# Mutations in a minibinder against a Corynebacterium thioesterase

The target was a thioesterase from Corynebacterium.

Target sequence: MKIHVPLELRWSDQDANNHVNNVTIVTLLEEVRVRAPKDITDGLRVVRTLEVRYDGELTYGQPVDGYAWISKVDNTSYEVSHELVQNQEVKVFATTIIVALDPDTRRPTPVKGLTDGLP

Starting binder sequence: GRVYFKDLSPDDPEWPVLFVDPLFSSARELLRAGQRRLGRPIRRFRVWVDEETGYAYLRVRKRRRHQ

The two are predicted to dock like this:
Amino acid sequence: MKIHVPLELRWSDQDANNHVNNVTIVTLLEEVRVRAPKDITDGLRVVRTLEVRYDGELTYGQPVDGYAWISKVDNTSYEVSHELVQNQEVKVFATTIIVALDPDTRRPTPVKGLTDGLP
Amino acid sequence: GRVYFKDLSPDDPEWPVLFVDPLFSSARELLRAGQRRLGRPIRRFRVWVDEETGYAYLRVRKRRRHQ
């Protein structure tokens, strides 16, 4: 299940070429992740990896919708996928790998309590 | 203490390291630095943080002939 995060662009988010540059888009992806509801898992979690693919440009003046969902669950890690959508087209796709750690040992521990939505 | 992900080895041929930042502050700043070094926009990248050093590695997907 995708969690929806509506995003608000500012005119200053655009560069001189009338599109939101790739660096600013990373900030939008972070906003989607932190505003999504946190799931009910106990324990320590760390972000290990962020991967981003830019398939199109974002522009000011049209709504941008962020989406996030759990796309893969491994033994000690899980993947959260993100989309930024404008004009009914996916413009940016990103994945975050999150590792579950035992808070005492700091070693990877099995992922527990995840649902089809965000943890 | 972070744990690194096993599929992000230093020698991954599909994700060569472009840039290393010993004072990692954000993925945004790392991407900005990487694009400056390349002189062009990066269309697919990965950021990985080494748990022992705190160093951040910007890796850029190696171009494929048939993809």
């Amino acid at each position: 299940m995708k969690i929806h995060v509506p995003l608000e662009l500012r005119w200053s988010d655009q560069d001189a070429n009338n599109h939101v540059n790739n660096v600013t888009i990373v900030t939008l992806l972070e906003e989607v992740r932190v505003r999504a509801p946190k799931d009910i898992t106990d324990g320590l979690r760390v972000v290990r990896t962020l991967e981003v693919r830019y398939d199109g440009e974002l522009t000011y003046g049209q709504p941008v919708d962020g989406y996030a969902w759990i796309s893969k669950v491994d033994n000690t890690s899980y993947e959260v996928s993100h989309e930024l959508v404008q004009n009914q087209e996916v413009k940016v796709f990103a994945t975050t790998i999150i590792v579950a750690l035992d808070p005492d040992t700091r070693r990877p521990t099995p992922v527990k309590g995840l649902t089809d939505g965000l943890p | 203490g972070r744990v690194y992900f096993k599929d992000l080895s230093p020698d991954d041929p599909e994700w060569p390291v472009l840039f290393v930042d010993p004072l990692f502050s954000s993925a945004r700043e790392l991407l900005r630095a990487g694009q400056r070094r390349l002189g062009r926009p990066i269309r697919r990248f990965r950021v990985w943080v080494d748990e022992e050093t705190g160093y951040a590695y910007l890796r850029v997907r190696k171009r494929r002939r048939h993809q």

All structures, and all gains or losses in binding, were computed rather than measured.

## Arg28Met

The Arg28Met variant was predicted to keep the affinity of its parent, the starting binder, and was not retained. In the binder's helix, Arg28 lay against target Val23 and Val26, whereas methionine met Val23 and Thr27. A long, flexible side chain apparently sufficed for this packing.

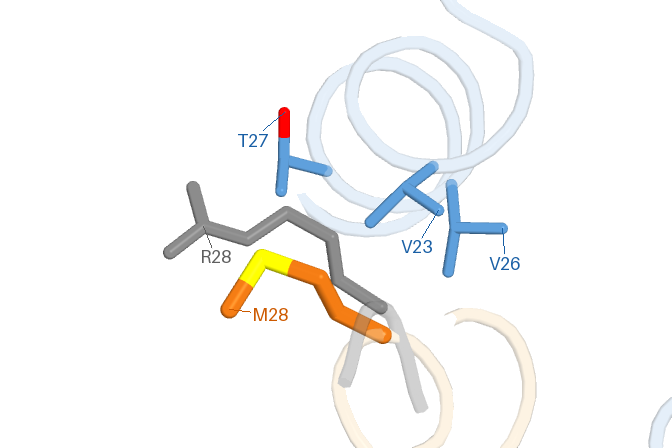
Arg28Met, with the old side chain gray, the new one orange, and target Val23, Val26 and Thr27 blue. Only one of the repeated predictions is pictured each time, with dashes for its possible hydrogen bonds; the description keeps to bonds found in a majority of the models.

## Gln35Arg and Phe45His

Gln35Arg and Phe45His together loosened the binder's predicted grip and were discarded. Helix residue Gln35 had grazed target Asn22 and Val23, while Phe45, in the third strand, had packed against target Val26, Val52 and Tyr54. The variant could not be placed reliably. Polar histidine may have suited that hydrophobic patch poorly, but neither mutation was tested alone.

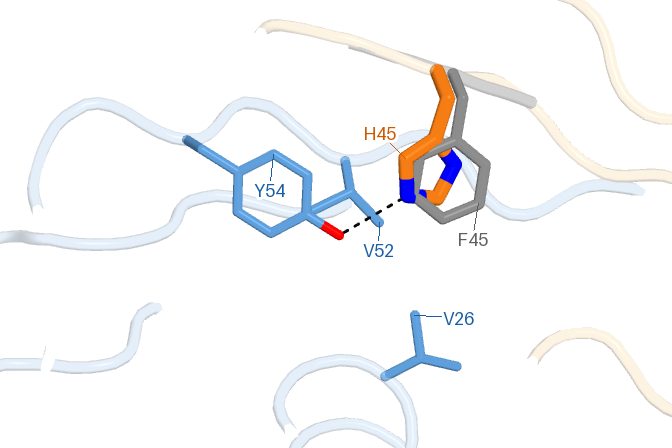
Phe45His with target Val26, Val52 and Tyr54.

## Arg32Gln

With Arg32Gln, modelled binding appeared unaffected, and the parent was kept. Both side chains reached target Val23 from the helix, suggesting that this contact needed no charge. Binder Arg28 lost its contact with target Val26 at no evident cost.

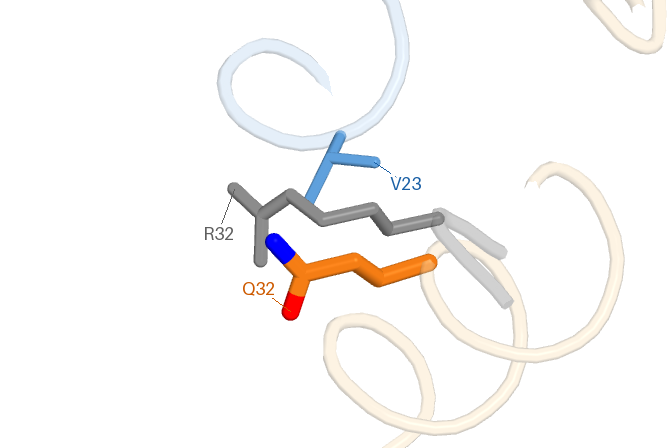
Arg32Gln with target Val23.

## Arg2Tyr and Glu51Arg

The variant carrying Arg2Tyr and Glu51Arg was predicted to match the parent's affinity and was set aside. Binder loop position 2 went from no stable contact to brushing target Arg48. In another loop, binder Glu51 had grazed Arg48; arginine brought a like charge near it but also packed against target Pro108, possibly offsetting the repulsion.

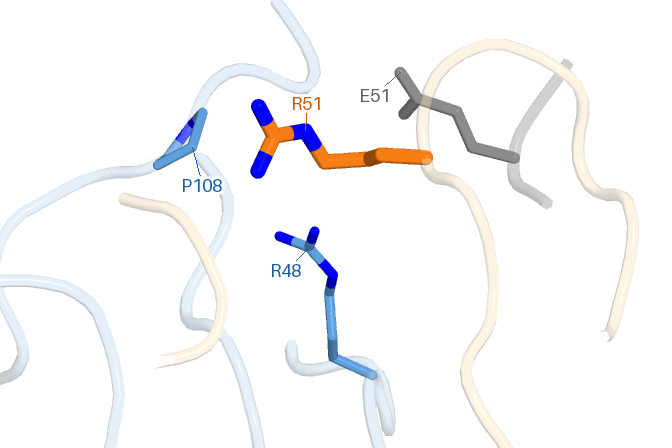
Glu51Arg with target Arg48 and Pro108.

## Pro41Arg

Pro41Arg tightened the predicted grip and was carried forward. The loop proline had only skimmed target Asn22. Arginine hydrogen-bonded to it and formed a salt bridge with target Glu57, so its reach and charge probably explained the gain.

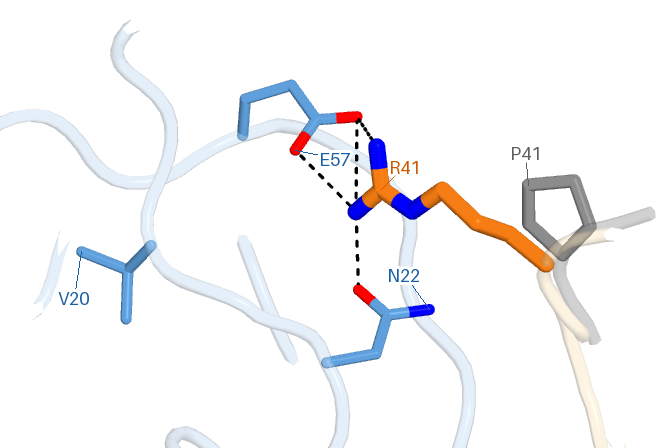
Pro41Arg with target Val20, Asn22 and Glu57.

## Glu51Asp

With Glu51Asp in the binder, computed binding appeared enhanced, and this variant became the parent. A marginal contact with target Arg48 became a salt bridge. Since the charge was unchanged, the shorter side chain presumably positioned its carboxylate better.

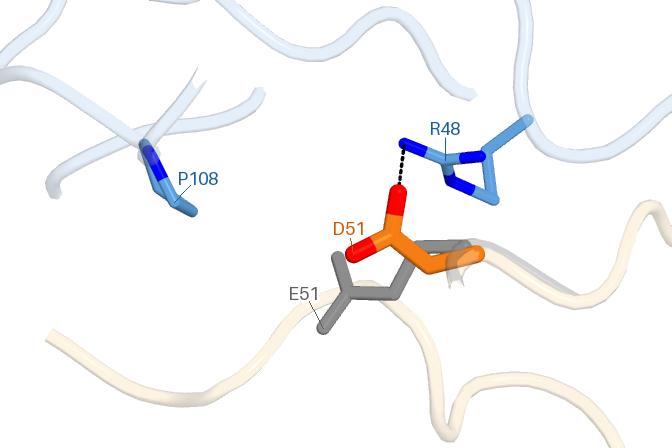
Glu51Asp with target Arg48 and Pro108.

## Phe45Trp

The Phe45Trp variant was predicted to lose affinity and was dropped. Tryptophan preserved the packing against target Val26, Val52 and Tyr54 and the backbone bond to Val52. It also reached target Leu50 and hydrogen-bonded to Tyr54. These contacts did not explain the loss, although the larger ring may have fitted less comfortably.

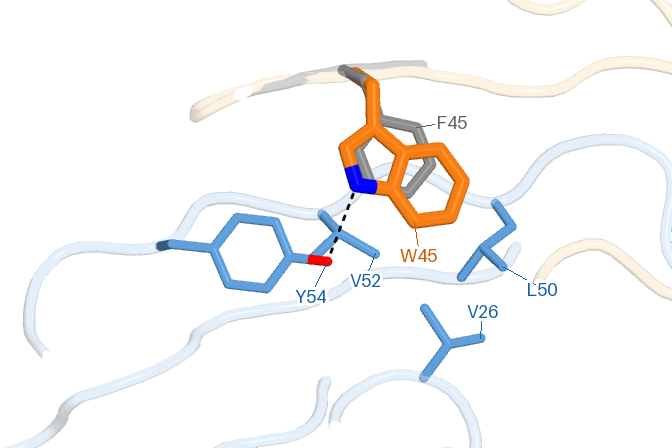
Phe45Trp with target Val26, Leu50, Val52 and Tyr54.

## Tyr4Glu

Tyr4Glu loosened the modelled grip and was rejected. Tyr4, in the binder's first strand, had no persistent target contact, while glutamate grazed target Asp74. Bringing two acids together, or removing an aromatic ring from the binder's fold, may have been unfavorable.

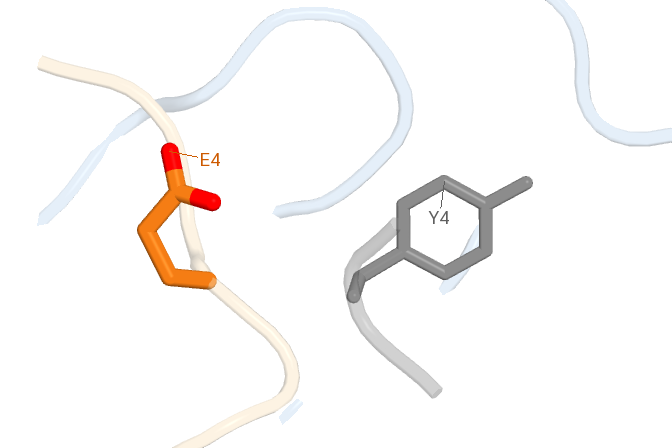
Tyr4Glu, with the old binder superimposed on the new pose and no target residue close enough to draw.

## Arg28Lys

In the presence of Arg28Lys, predicted binding appeared unchanged, and arginine stayed. Lysine kept the contact with target Val26 but not Val23. Like methionine, it offered a long, flexible chain, which seemed adequate in this parent.

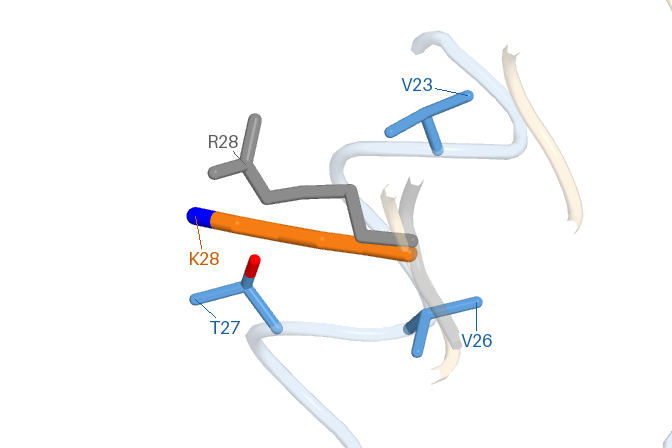
Arg28Lys with target Val23, Val26 and Thr27.

## Leu8Val

The Leu8Val variant was expected to lose affinity and was not kept. Neither residue made lasting contact with the target from this loop, so the interface offered no explanation.

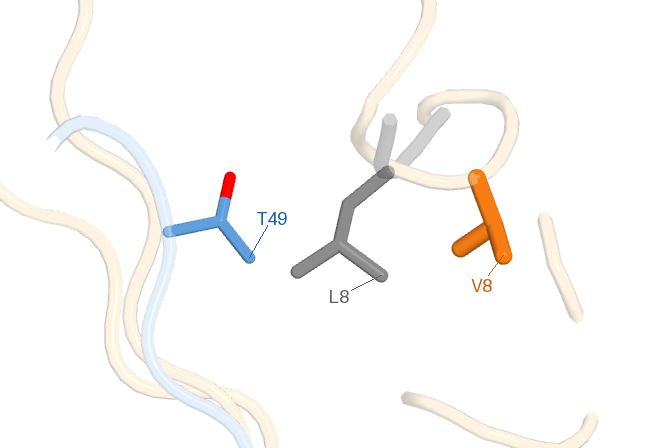
Leu8Val with target Thr49.

## Pro10Asp

Pro10Asp tightened the computed grip and entered the parent. This loop position engaged the target neither before nor after, and binder Trp15 lost its packing against target Glu51. The contacts did not account for the gain; a change in loop conformation was one possibility.

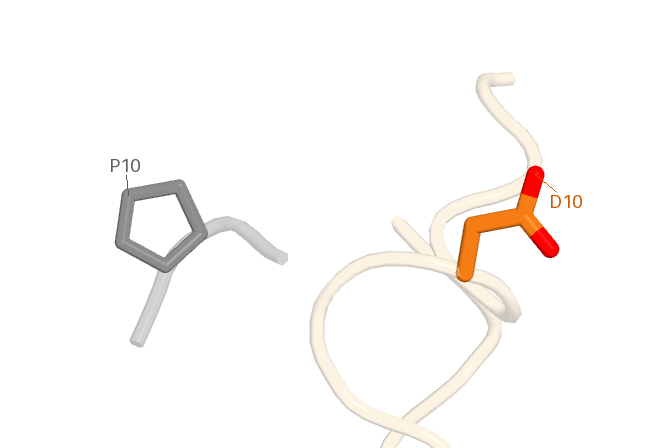
Pro10Asp, with the old binder overlaid on the new pose and no target residue near enough to show.

## Ile42Phe

With Ile42Phe, modelled binding appeared greatly diminished, and the parent stood. The backbone of loop residue Ile42 had hydrogen-bonded to target Asn22, whereas phenylalanine only brushed Asn22 and Tyr54. Binder Arg43 also lost a salt bridge to target Glu57, although binder Phe45 gained contact with target Val26. The bulky ring probably displaced the loop.

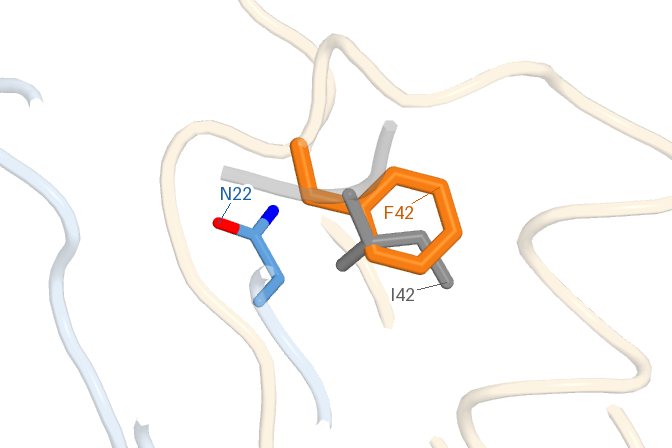
Ile42Phe with target Asn22.

## Trp48Asp

The Trp48Asp variant was predicted to bind more weakly and was discarded. At this third-strand position, a hydrogen bond to target Thr49 replaced packing against it. Target Glu51 regained contact with binder Trp15 but lost its salt bridge to binder Arg46. The new acid may have diverted Arg46 while removing a broad packing surface.

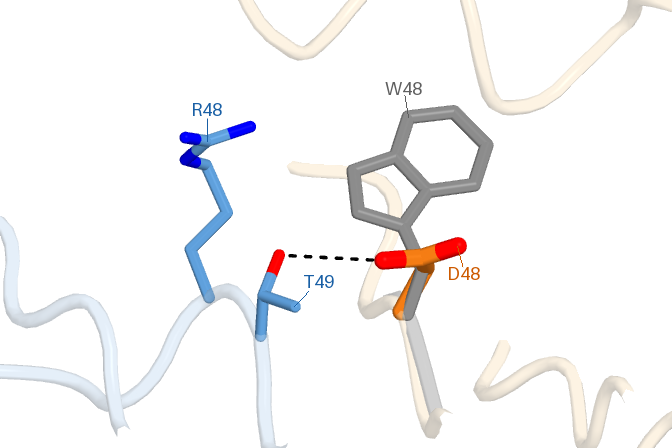
Trp48Asp with target Arg48 and Thr49.

## Pro16Arg and Pro22Asp

Pro16Arg and Pro22Asp together tightened the predicted grip, and both were carried forward. Position 16, in the second strand, still made no steady contact, while loop position 22 went from none to placing an acid near target Glu30, normally an unfavorable pairing. Elsewhere, binder Arg28 gained a hydrogen bond to target Thr27, and binder Val49 packed against target Arg48. Removing the prolines may have let the backbone settle, but neither mutation could be credited separately.

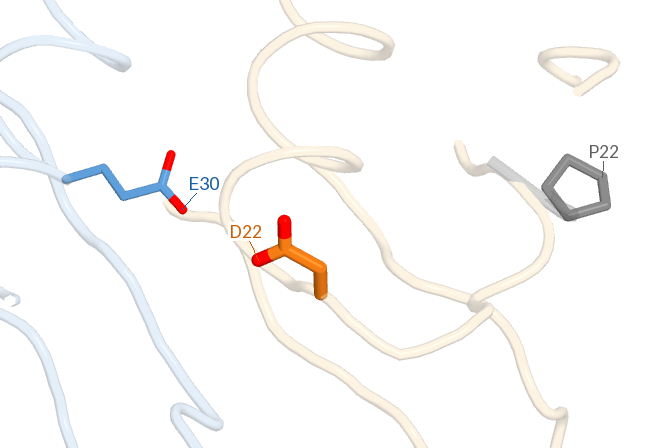
Pro22Asp with target Glu30, the old binder superimposed on the new pose.

## Arg28Tyr

With Arg28Tyr, computed binding appeared sharply diminished, and the mutation was rejected. In this parent, Arg28 packed against target Val23 and Val26, hydrogen-bonded to Thr27 and formed a salt bridge with Glu30. Tyrosine merely lay against Val23 and Thr27. Links from binder Gln35 to target Asn22 and from binder Arg61 to target Glu51 also disappeared. These losses presumably outweighed any relief from separating binder Arg64 and the like-charged target Arg53.

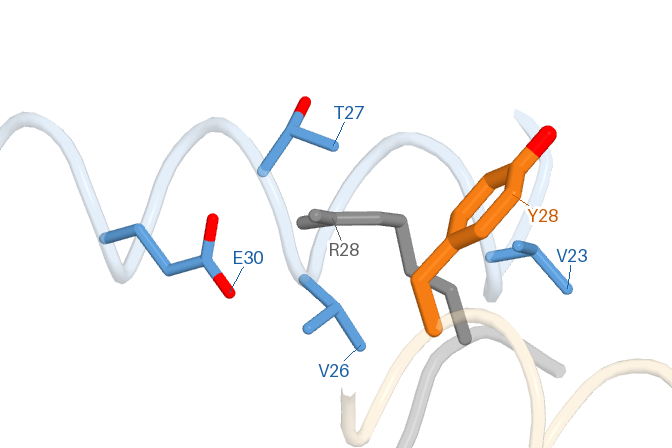
Arg28Tyr with target Val23, Val26, Thr27 and Glu30.

## Phe24His

The Phe24His variant was predicted to retain the parent's affinity and was not adopted. From the helix, Phe24 contacted target Leu29, Glu30, Arg33, Val47 and Leu50. Histidine lay against target Val26, Glu30 and Arg33, and binder Arg64 again moved away from target Arg53. A flat ring seemed sufficient here even when more polar.

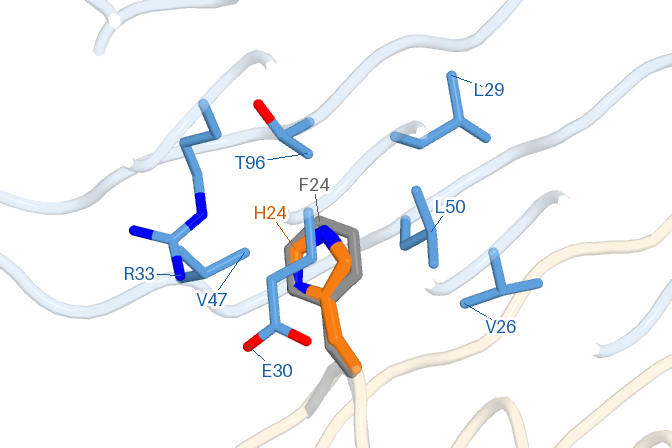
Phe24His with target Val26, Leu29, Glu30, Arg33, Val47 and Leu50.

## Arg32Val

Arg32Val left the modelled grip as it was, and the parent was kept. Valine maintained the contact with target Val23, as glutamine had, suggesting that neither length nor charge mattered much here.

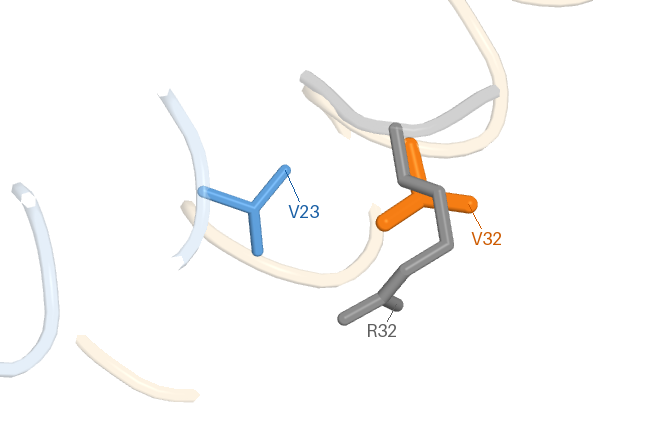
Arg32Val with target Val23.

## Arg28Asp

In the presence of Arg28Asp, predicted binding appeared much weaker, and arginine was retained. Aspartate touched target Val26 and Thr27 but lost the Val23 packing, the Thr27 hydrogen bond and the Glu30 salt bridge. Binder Val49 also stopped packing against target Arg48. A short acid probably had both insufficient reach and an unsuitable charge near Glu30.

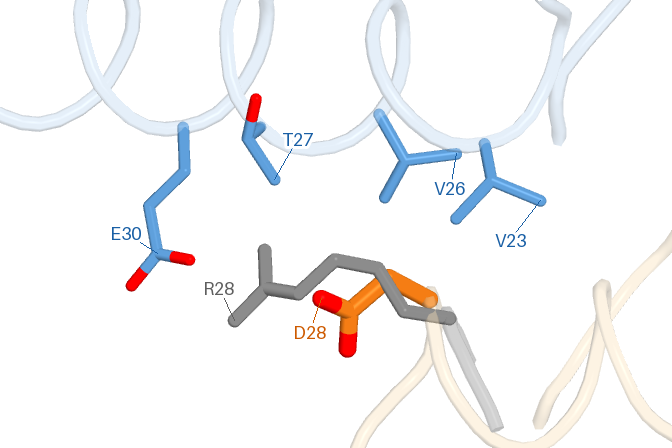
Arg28Asp with target Val23, Val26, Thr27 and Glu30.

## Phe24Asn

The Phe24Asn variant was predicted to lose a great deal of affinity and was discarded. Asparagine hydrogen-bonded to target Glu30 and Arg33 but gave up Leu29, Val47 and Leu50, and binder Arg28 lost its bond to target Thr27. Histidine had shed the same hydrophobic contacts without penalty, so loss of the ring itself was the likelier cause.

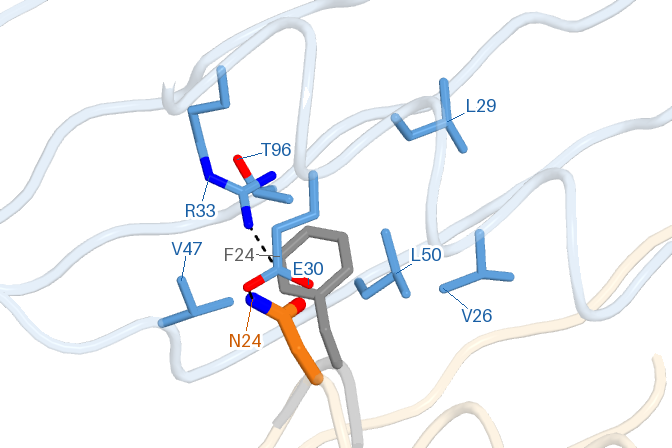
Phe24Asn with target Leu29, Glu30, Arg33, Val47 and Leu50.

## Final design

The best design combined Pro10Asp, Pro16Arg, Pro22Asp, Pro41Arg and Glu51Asp, and was predicted to bind far better than the starting binder, with a confidently modelled interface.

Final sequence: GRVYFKDLSDDDPEWRVLFVDDLFSSARELLRAGQRRLGRRIRRFRVWVDDETGYAYLRVRKRRRHQ

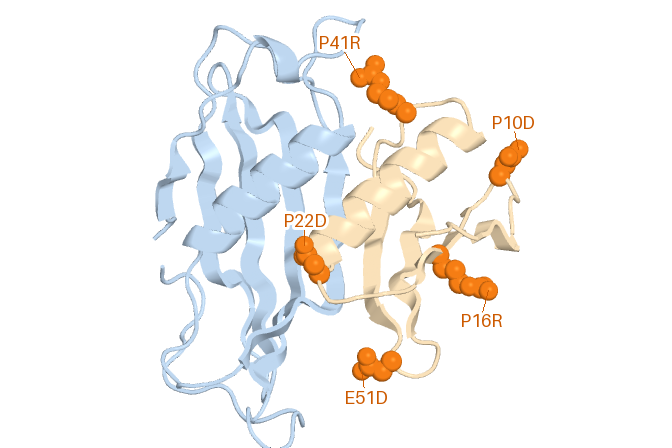
The final complex, with the target pale blue, the binder pale orange and the mutated side chains as orange spheres.

## What the predictions favored

The predictions favored a binder that paired along the target's strand, with backbone hydrogen bonds from binder Arg43, Phe45, Val47 and Val49 to target Tyr54, Val52, Leu50 and Arg48, respectively. Complementary charges flanked this pairing: binder Arg41 and Arg43 met target Glu57, binder Arg44, Arg46 and Arg61 met target Glu51, and binder Asp51 met target Arg48.

On the binder's helix, the models preferred an aromatic ring at position 24 and a long, flexible side chain at 28, while position 32 was permissive. Methionine and lysine matched Arg28, but were tested only before it bonded to target Thr27 and Glu30. Every variant that replaced proline improved predicted binding, not always through direct contacts.

The models disfavored larger rings at binder positions 42 and 45, acids at 4, 28 and 48, tyrosine at 28, asparagine at 24 and valine at 8. At positions 24 and 48, new hydrogen bonds did not make up for a lost aromatic ring.